The target was a SnoaL-like domain-containing protein from Burkholderia, and the sequence used may be just one domain of it. Its site spanned a helix near the amino terminus, several strands and their connecting loops.

Target sequence: MDREQRDEASRRWIQAAAQTPEAQALIALGWQVVSPYGYSHASGWTIERCKIDGEWRTLLWKGLHIYDRFPDPEAAATHHADLTLDRS

The starting design was an 89-residue minibinder with four helices: SSSLRIAFIYVLEILKKSKDLSKEELIEKLKELKKEFEEKLIENEDEPDDFTVNVAAILRQVIKVLKEDPEITIKQVIKKVEEVIEQLN

Structure prediction before any mutation:
């Protein structure tokens, strides 16, 4: 697979992920879809779905720091919104 | 060790082997590796294995940090990954 074919496959993969109800909820909360497993926010925070010993876990990240685990991306995004409201 | 911790250790070893690269050379190397893992995810419509999912996620985070923080060094990224591995211990 050459570079252009790989880039096109990645774009289609991300575009399909963006059509899901989960992704649409995250987009409405200000997140950008970066893969079927992940979202990024302008604040520098990310949400990534990972597998831990065969079980899906949603992790909220700031850079390489894992802040906490959540049942799903919407729960993580809601918590992030609460954290940003509590800033001075 | 958890399967997430194992994936972090894998990425750590790659970073250590790459410490002589420039930051830009490392970013390109990691992007190509990330694409390889993401291709496995695209090809696997069923249940992707922990390692593939987790390495792809970690590579996305490492690449993001390297690109978005102009002052961060590869050595500092290595230290941050070591700290996460300890957190997952």
């Amino acid at each position: 697979m050459d570079r252009e074919q790989r880039d096109e496959a990645s774009r289609r993969w991300i575009q399909a992920a963006a059509q899901t109800p989960e992704a649409q909820a995250l987009i409405a909360l200000g997140w950008q879809v970066v893969s079927p497993y992940g979202y990024s926010h302008a604040s520098g925070w990310t949400i990534e779905r990972c597998k831990i010993d065969g079980e899906w876990r949603t992790l909220l990240w700031k850079g390489l720091h894992i802040y906490d685990r959540f049942p799903d991306p919407e729960a993580a995004a809601t918590h992030h919104a609460d954290l940003t409201l509590d800033r001075s | 060790s958890s399967s997430l911790r194992i994936a972090f250790i894998y990425v750590l070893e790659i970073l250590k082997k790459s410490k002589d690269l420039s930051k830009e050379e490392l970013i390109e190397k990691l992007k190509e590796l990330k694409k390889e893992f993401e291709e496995k995810l695209i090809e696997n419509e069923d249940e992707p294995d922990d390692f593939t999912v987790n390495v792809a996620a970690i590579l996305r985070q490492v690449i993001k940090v390297l690109k978005e923080d102009p002052e961060i060094t590869i050595k500092q990224v290595i230290k941050k990954v070591e700290e996460v591995i300890e957190q997952l211990n």

All structures and outcomes here were computed, and none was tested by experiment. Each step made one or two substitutions in the binder and was compared with the parent sequence, the best design up to that point.

Step 1, p.Leu41Lys, replaced a helix 2 leucine that lay against target Trp13 and Tyr37. It was predicted to be very harmful. Lysine kept Tyr37 but lost Trp13, suggesting that these aromatic rings need a hydrophobic partner more than a flexible, charged one.

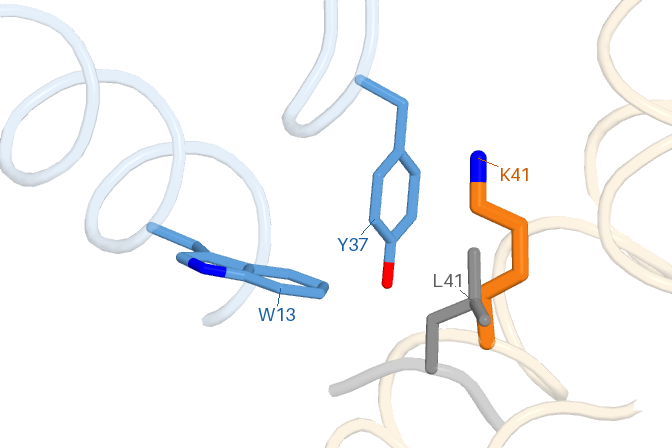
The p.Leu41Lys substitution beside target Trp13 and Tyr37, with the old side chain gray, the new one orange and target residues blue. Throughout, dashed lines are the polar contacts of just the one model drawn; only those that persist from model to model count as bonds in the text.

Step 2 combined p.Ile42Met, at a residue touching target Ala9 and Trp13, with p.Ala57Lys, in helix 3 against target Glu48. The pair was predicted to be harmful. Methionine preserved the old contacts, while lysine formed a salt bridge with Glu48 and hydrogen bonds to target Ser35 and the Pro36 backbone. Binder Asp50 lost its salt bridge to target Lys51. Neither substitution could be blamed separately.

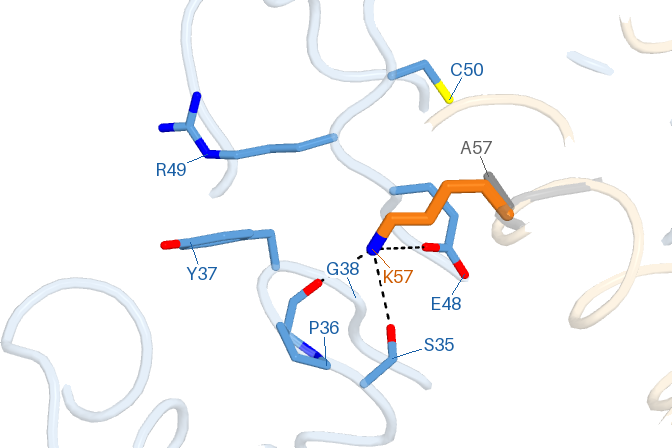
The p.Ala57Lys substitution near target Ser35, Pro36, Glu48 and Cys50.

Step 3 was p.Asp50Glu in helix 3. The aspartate paired with target Lys51 and hydrogen-bonded to the backbone of target Asp53 and Gly54. Lengthening it was predicted to be harmless, though without benefit, so the parent stayed. Glutamate gave up the salt bridge but kept the backbone bonds, which may be the more useful interaction.

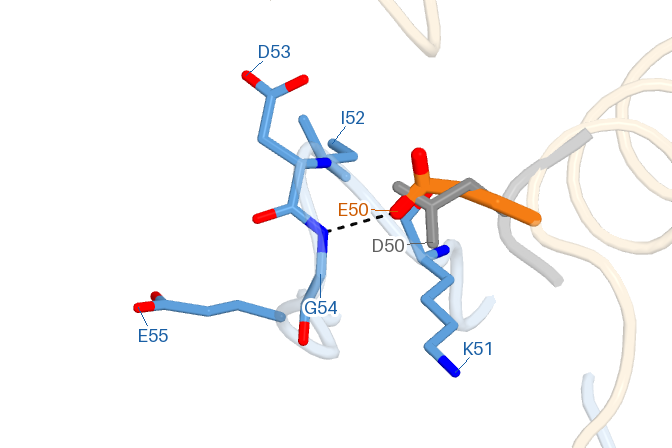
The p.Asp50Glu substitution beside target Lys51, Asp53 and Gly54.

In step 4, p.Ala57Arg altered the alanine facing target Glu48, and p.Lys80Tyr replaced a helix 4 lysine resting on target Leu64. Together they were predicted to be very harmful. Arginine paired with Glu48 and reached target Tyr37, which binder Leu41 no longer touched, while tyrosine only grazed Leu64. Long cations may crowd position 57, although neither was tried alone.

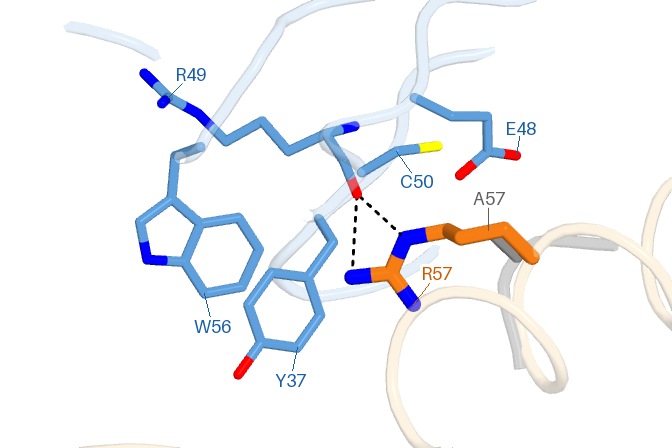
The p.Ala57Arg substitution among target Tyr37, Glu48, Arg49 and Cys50.

Step 5, p.Leu4Val, shortened a helix 1 residue that contacted target Cys50 and Ile52. The prediction was that this would be harmful. Valine reached only Ile52, and neighboring binder Ser3 lost its hydrogen bonds with target Asp53. Leucine's extra length probably helped seat this end of the helix.

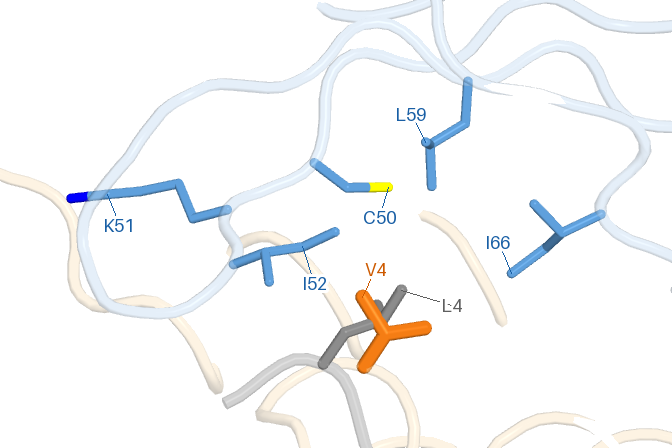
The p.Leu4Val substitution near target Cys50 and Ile52.

Step 6 introduced p.Pro48Ile in the loop before helix 3, where proline touched target Trp56 and made a backbone hydrogen bond to target Lys51. It was predicted to be harmless, and the parent was retained. Isoleucine kept both interactions, so the proline ring seemed unnecessary for either.

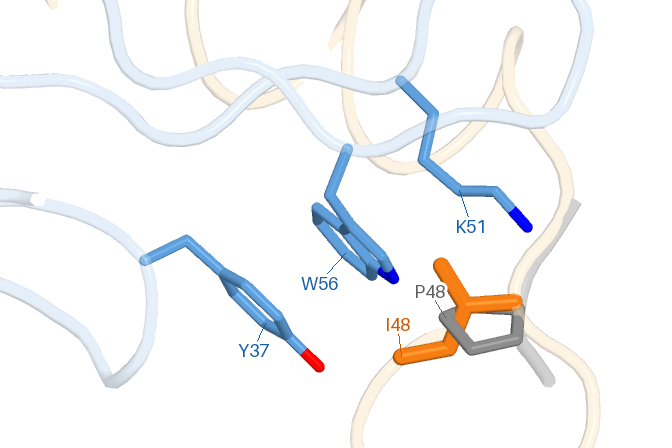
The p.Pro48Ile substitution beside target Lys51 and Trp56.

Step 7 paired p.Glu36Asp, at a helix 2 residue with no consistent target contact, with p.Val84Thr, at a helix 4 residue that only brushed target Leu64 and Ile66. This was predicted to be helpful, and both entered the parent sequence. Aspartate formed a salt bridge with target Arg6. Threonine, shaped like valine but carrying a hydroxyl, hydrogen-bonded to the Leu64 backbone and settled against Ile66, as did binder Leu88. Either substitution, or both, could have supplied the gain.

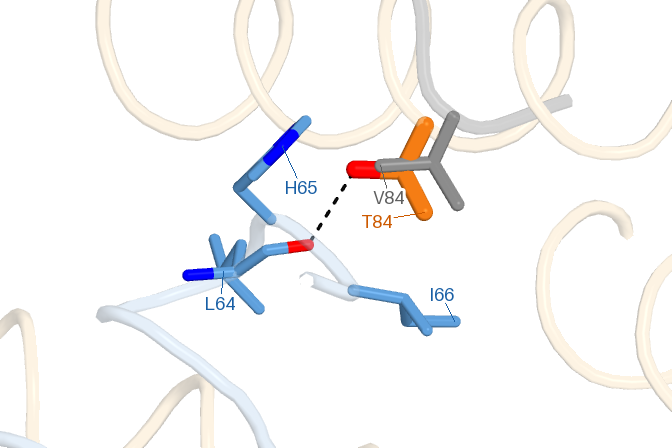
The p.Val84Thr substitution next to target Leu64, His65 and Ile66.

Step 8 made p.Ser2Asn, on the fringe of target Ile52 and Asp53, and p.Lys35Val, at a helix 2 lysine that paired with target Asp7, touched Arg6 and sat near the like-charged Arg3. The combination was predicted to be harmless but was not adopted. Asparagine stayed peripheral and valine still touched Arg6. Relief from repulsion may have offset the lost Asp7 salt bridge.

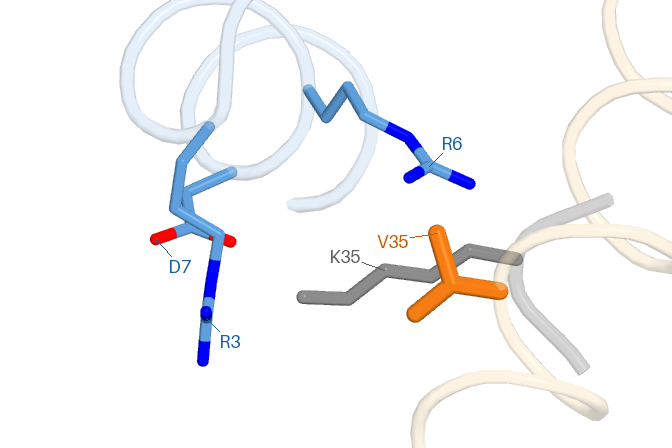
The p.Lys35Val substitution facing target Arg3, Arg6 and Asp7.

In step 9, p.Asp50Ile removed the carboxylate engaging target Lys51, Asp53 and Gly54, while p.Lys64Met changed a helix 3 residue lying on target Gly44 and Thr46. These were predicted to be harmful. Isoleucine touched only Lys51 and methionine only Thr46. Unlike glutamate, isoleucine has no side-chain group to bond with the target loop's backbone, a plausible cost, though the methionine may have contributed.

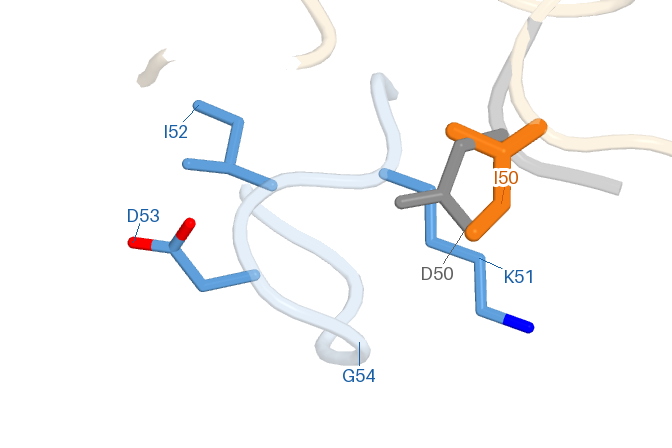
The p.Asp50Ile substitution beside target Lys51, Asp53 and Gly54.

Step 10 joined p.Gln61Tyr with p.Gln87His. Binder Gln61, in helix 3, hydrogen-bonded to target Thr46 and Glu48 and touched Trp61, while binder Gln87, in helix 4, bonded to the target Ile66 backbone. The result was predicted to be very harmful. Tyrosine left Glu48 and Trp61 for the backbone of target Gly63 and Leu64, and histidine made no lasting contact. The ring at position 61 may have been too bulky, though it was not tried alone.

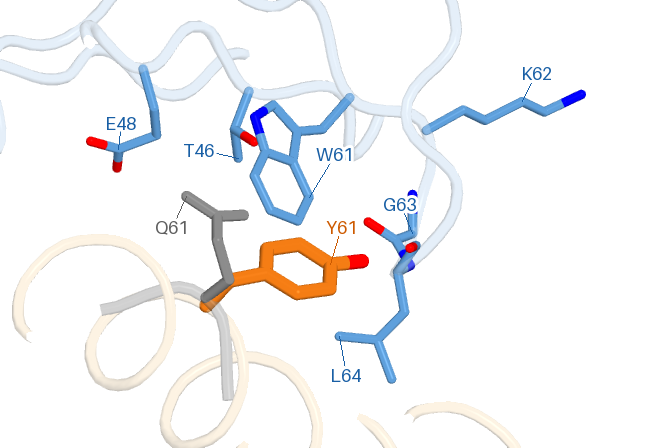
The p.Gln61Tyr substitution among target Thr46, Trp61, Gly63 and Leu64.

Step 11, p.Gln61Val, changed only that glutamine, with its bonds to target Thr46 and Glu48. It was predicted to be helpful and joined the parent sequence. Valine nestled among target Thr46, Trp61 and Leu64, while binder Arg60 gained contact with target Val34 and binder Lys64 bonded to target Ser40. A compact hydrophobic group apparently suited this largely nonpolar patch better than glutamine or tyrosine.

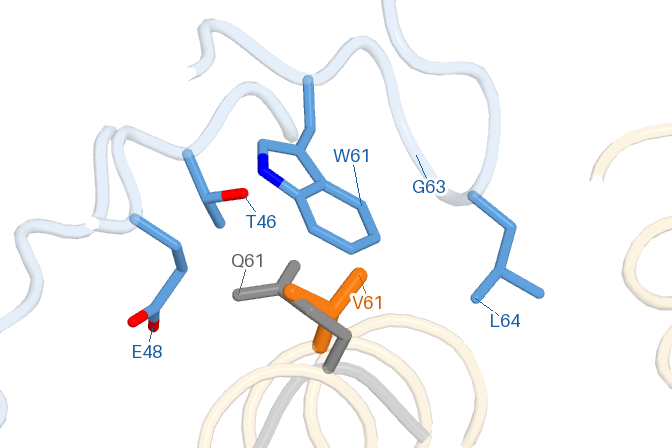
The p.Gln61Val substitution among target Thr46, Trp61 and Leu64.

Step 12 brought p.Arg60Met and p.Val62Pro into helix 3. The arginine touched target Val34, hydrogen-bonded to Ser35 and paired with Glu48, whereas the valine only skimmed target Leu64. Changing both was predicted to be very harmful. Methionine touched Val34 and target Thr46 without the polar bonds, and proline met Leu64. Proline also lacks the amide hydrogen that helical bonding needs, so either change was a plausible cause.

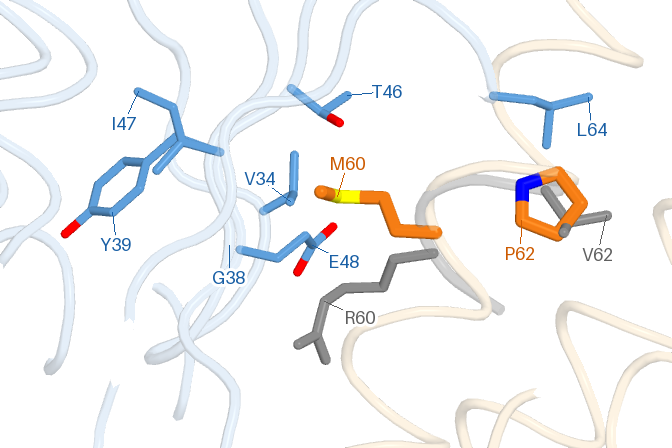
The p.Arg60Met and p.Val62Pro substitutions near target Val34, Thr46, Glu48 and Leu64.

Step 13, p.Gln87Asp, replaced the glutamine bonded to the target Ile66 backbone. It was predicted to be harmless and left the parent in place. Aspartate merely brushed target His65, so the bond looked dispensable, which pointed toward tyrosine as the larger problem in step 10.

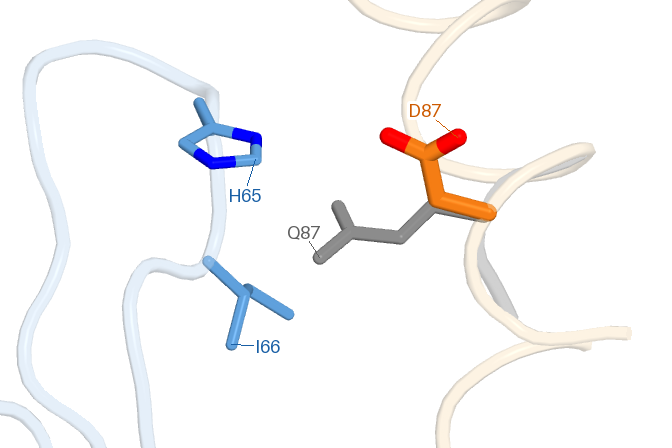
The p.Gln87Asp substitution near target His65 and Ile66.

Step 14, p.Pro48Ala, returned to the proline contacting target Lys51 and Trp56. This too was predicted to be harmless and was not carried forward. Alanine lost Trp56 but, like isoleucine, kept the backbone bond to Lys51, suggesting that the main chain mattered more here than the side chain.

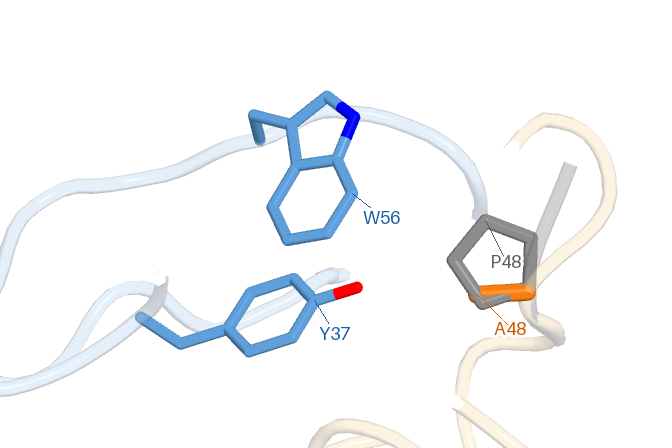
The p.Pro48Ala substitution near target Tyr37 and Trp56.

In step 15, p.Arg60Gly removed the side chain spanning target Val34, Ser35 and Glu48. On its own, this was predicted to be very harmful. Glycine held no contact, and binder Val61 lost target Thr46. As with methionine, the missing salt bridge and hydrogen bond were a likely cost, and glycine may also have loosened the helix.

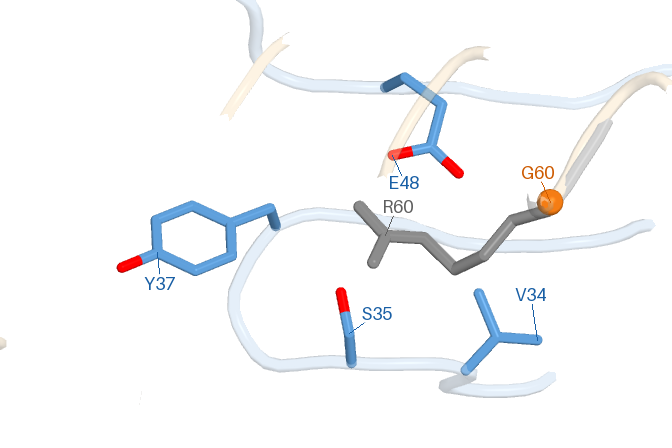
The p.Arg60Gly substitution facing target Val34, Ser35 and Glu48.

Step 16 combined p.Phe8Tyr, in helix 1 against target Trp61 and Ile66, with p.Glu38Lys, in helix 2 against target Trp13. The two were predicted to be harmful. Tyrosine exchanged nonpolar contact with Trp61 for a hydrogen bond, and lysine kept Trp13 and bonded to target Ser10. A hydroxyl may suit the first patch poorly, or the charge reversal may have disturbed the second, where binder Lys35 lost its salt bridge to target Asp7.

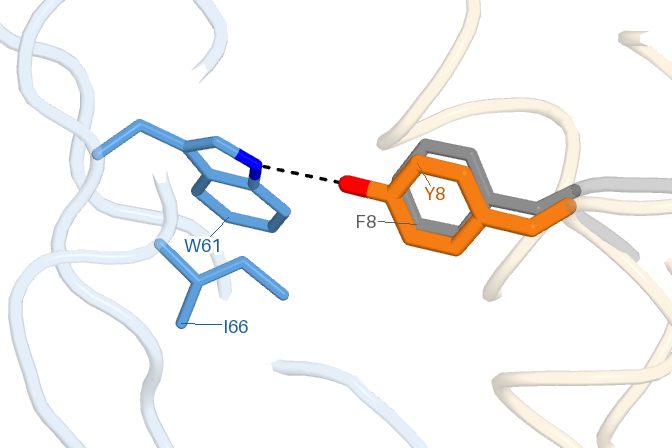
The p.Phe8Tyr substitution beside target Trp61 and Ile66.

Step 17 made p.Pro48Asn, at the proline by target Lys51 and Trp56, and p.Asn54Val, at a helix 3 asparagine bonded to the Lys51 backbone. They were predicted to be harmful. The new asparagine kept the main-chain bond and added one to target Tyr37, but valine hardly reached Lys51. Since position 48 had tolerated other residues, losing the bond from position 54 was the likelier cause, though this was not isolated.

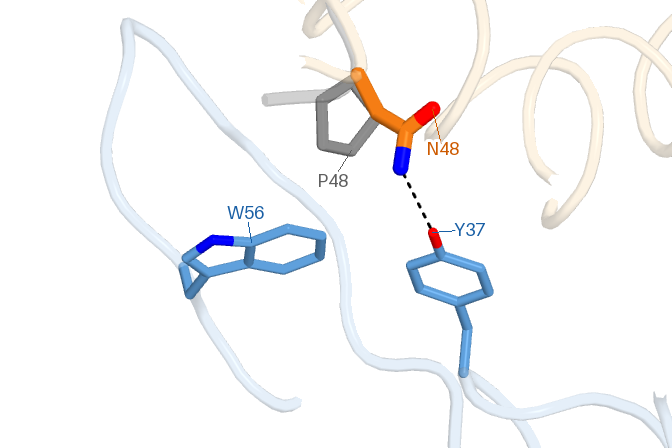
The p.Pro48Asn substitution near target Tyr37 and Trp56.

Step 18, p.Glu38Trp, enlarged the residue resting on target Trp13. It was predicted to be very harmful. Tryptophan bonded to target Ser10 and spread over Trp13, Ile14, Ser35 and Pro36, so its own contacts did not explain the result. Binder Asp36 lost target Arg6 and binder Ser3 lost a bond to target Asp53, hinting that the bulk shifted the binder.

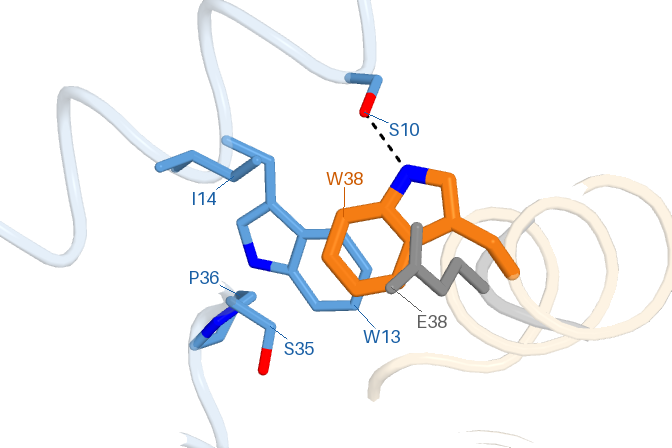
The p.Glu38Trp substitution among target Ser10, Trp13, Ile14, Ser35 and Pro36.

Step 19, p.Glu39Gln, neutralized a helix 2 glutamate paired with target Arg6. It was predicted to be harmless, and the parent stood. Glutamine touched target Met1 instead, and binder Glu32 and Asp36 probably sufficed as partners for Arg6.

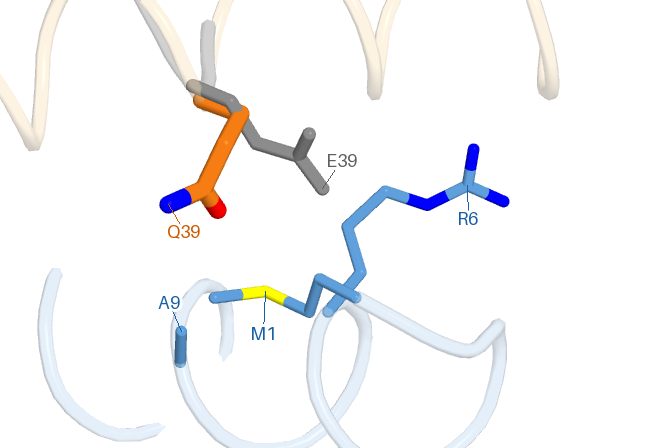
The p.Glu39Gln substitution near target Met1, Arg6 and Ala9.

The best design overall came from step 11 and carried p.Glu36Asp, p.Gln61Val and p.Val84Thr. It was predicted to be far better than the start, with a confidently modelled interface.

Final sequence: SSSLRIAFIYVLEILKKSKDLSKEELIEKLKELKKDFEEKLIENEDEPDDFTVNVAAILRVVIKVLKEDPEITIKQVIKKVEETIEQLN

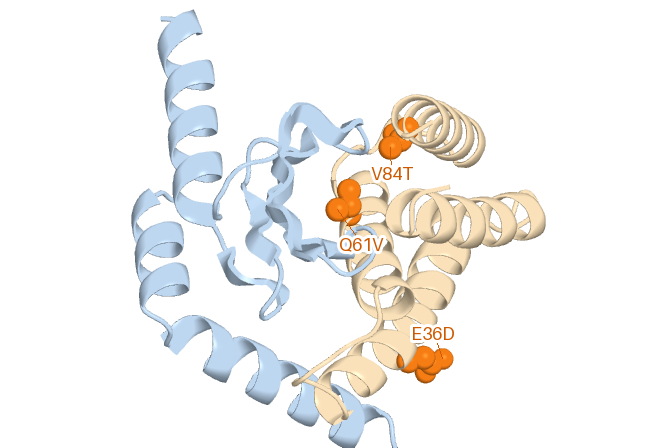
The whole final complex, with the target pale blue, the binder pale orange and side chains that differ from the start as orange spheres.

For this target, the predictions favored well-fitted hydrophobic residues at three binder positions: leucine at 4 against target Cys50 and Ile52, leucine at 41 against target Trp13 and Tyr37, and compact valine at 61 among target Thr46, Trp61 and Leu64. They also favored arginine at 60, reaching target Ser35 and Glu48.

On evidence from paired substitutions, they favored aspartate at binder position 36 facing target Arg6, threonine at 84 by the target Leu64 backbone, and phenylalanine at 8. Asparagine at 54 and an acidic residue at 50 seemed worth keeping for their bonds to the backbone of the target's Lys51 to Gly54 stretch. Binder positions 2, 35, 39, 48 and 87 tolerated some change.

The predictions argued against lysine at binder position 41, a shorter residue at 4, tryptophan at 38 and glycine at 60. Less certainly, they disfavored long cations at 57, an aromatic ring at 61 and proline within helix 3. Extra contacts alone were a poor guide, since they often came with the loss of others elsewhere in the interface.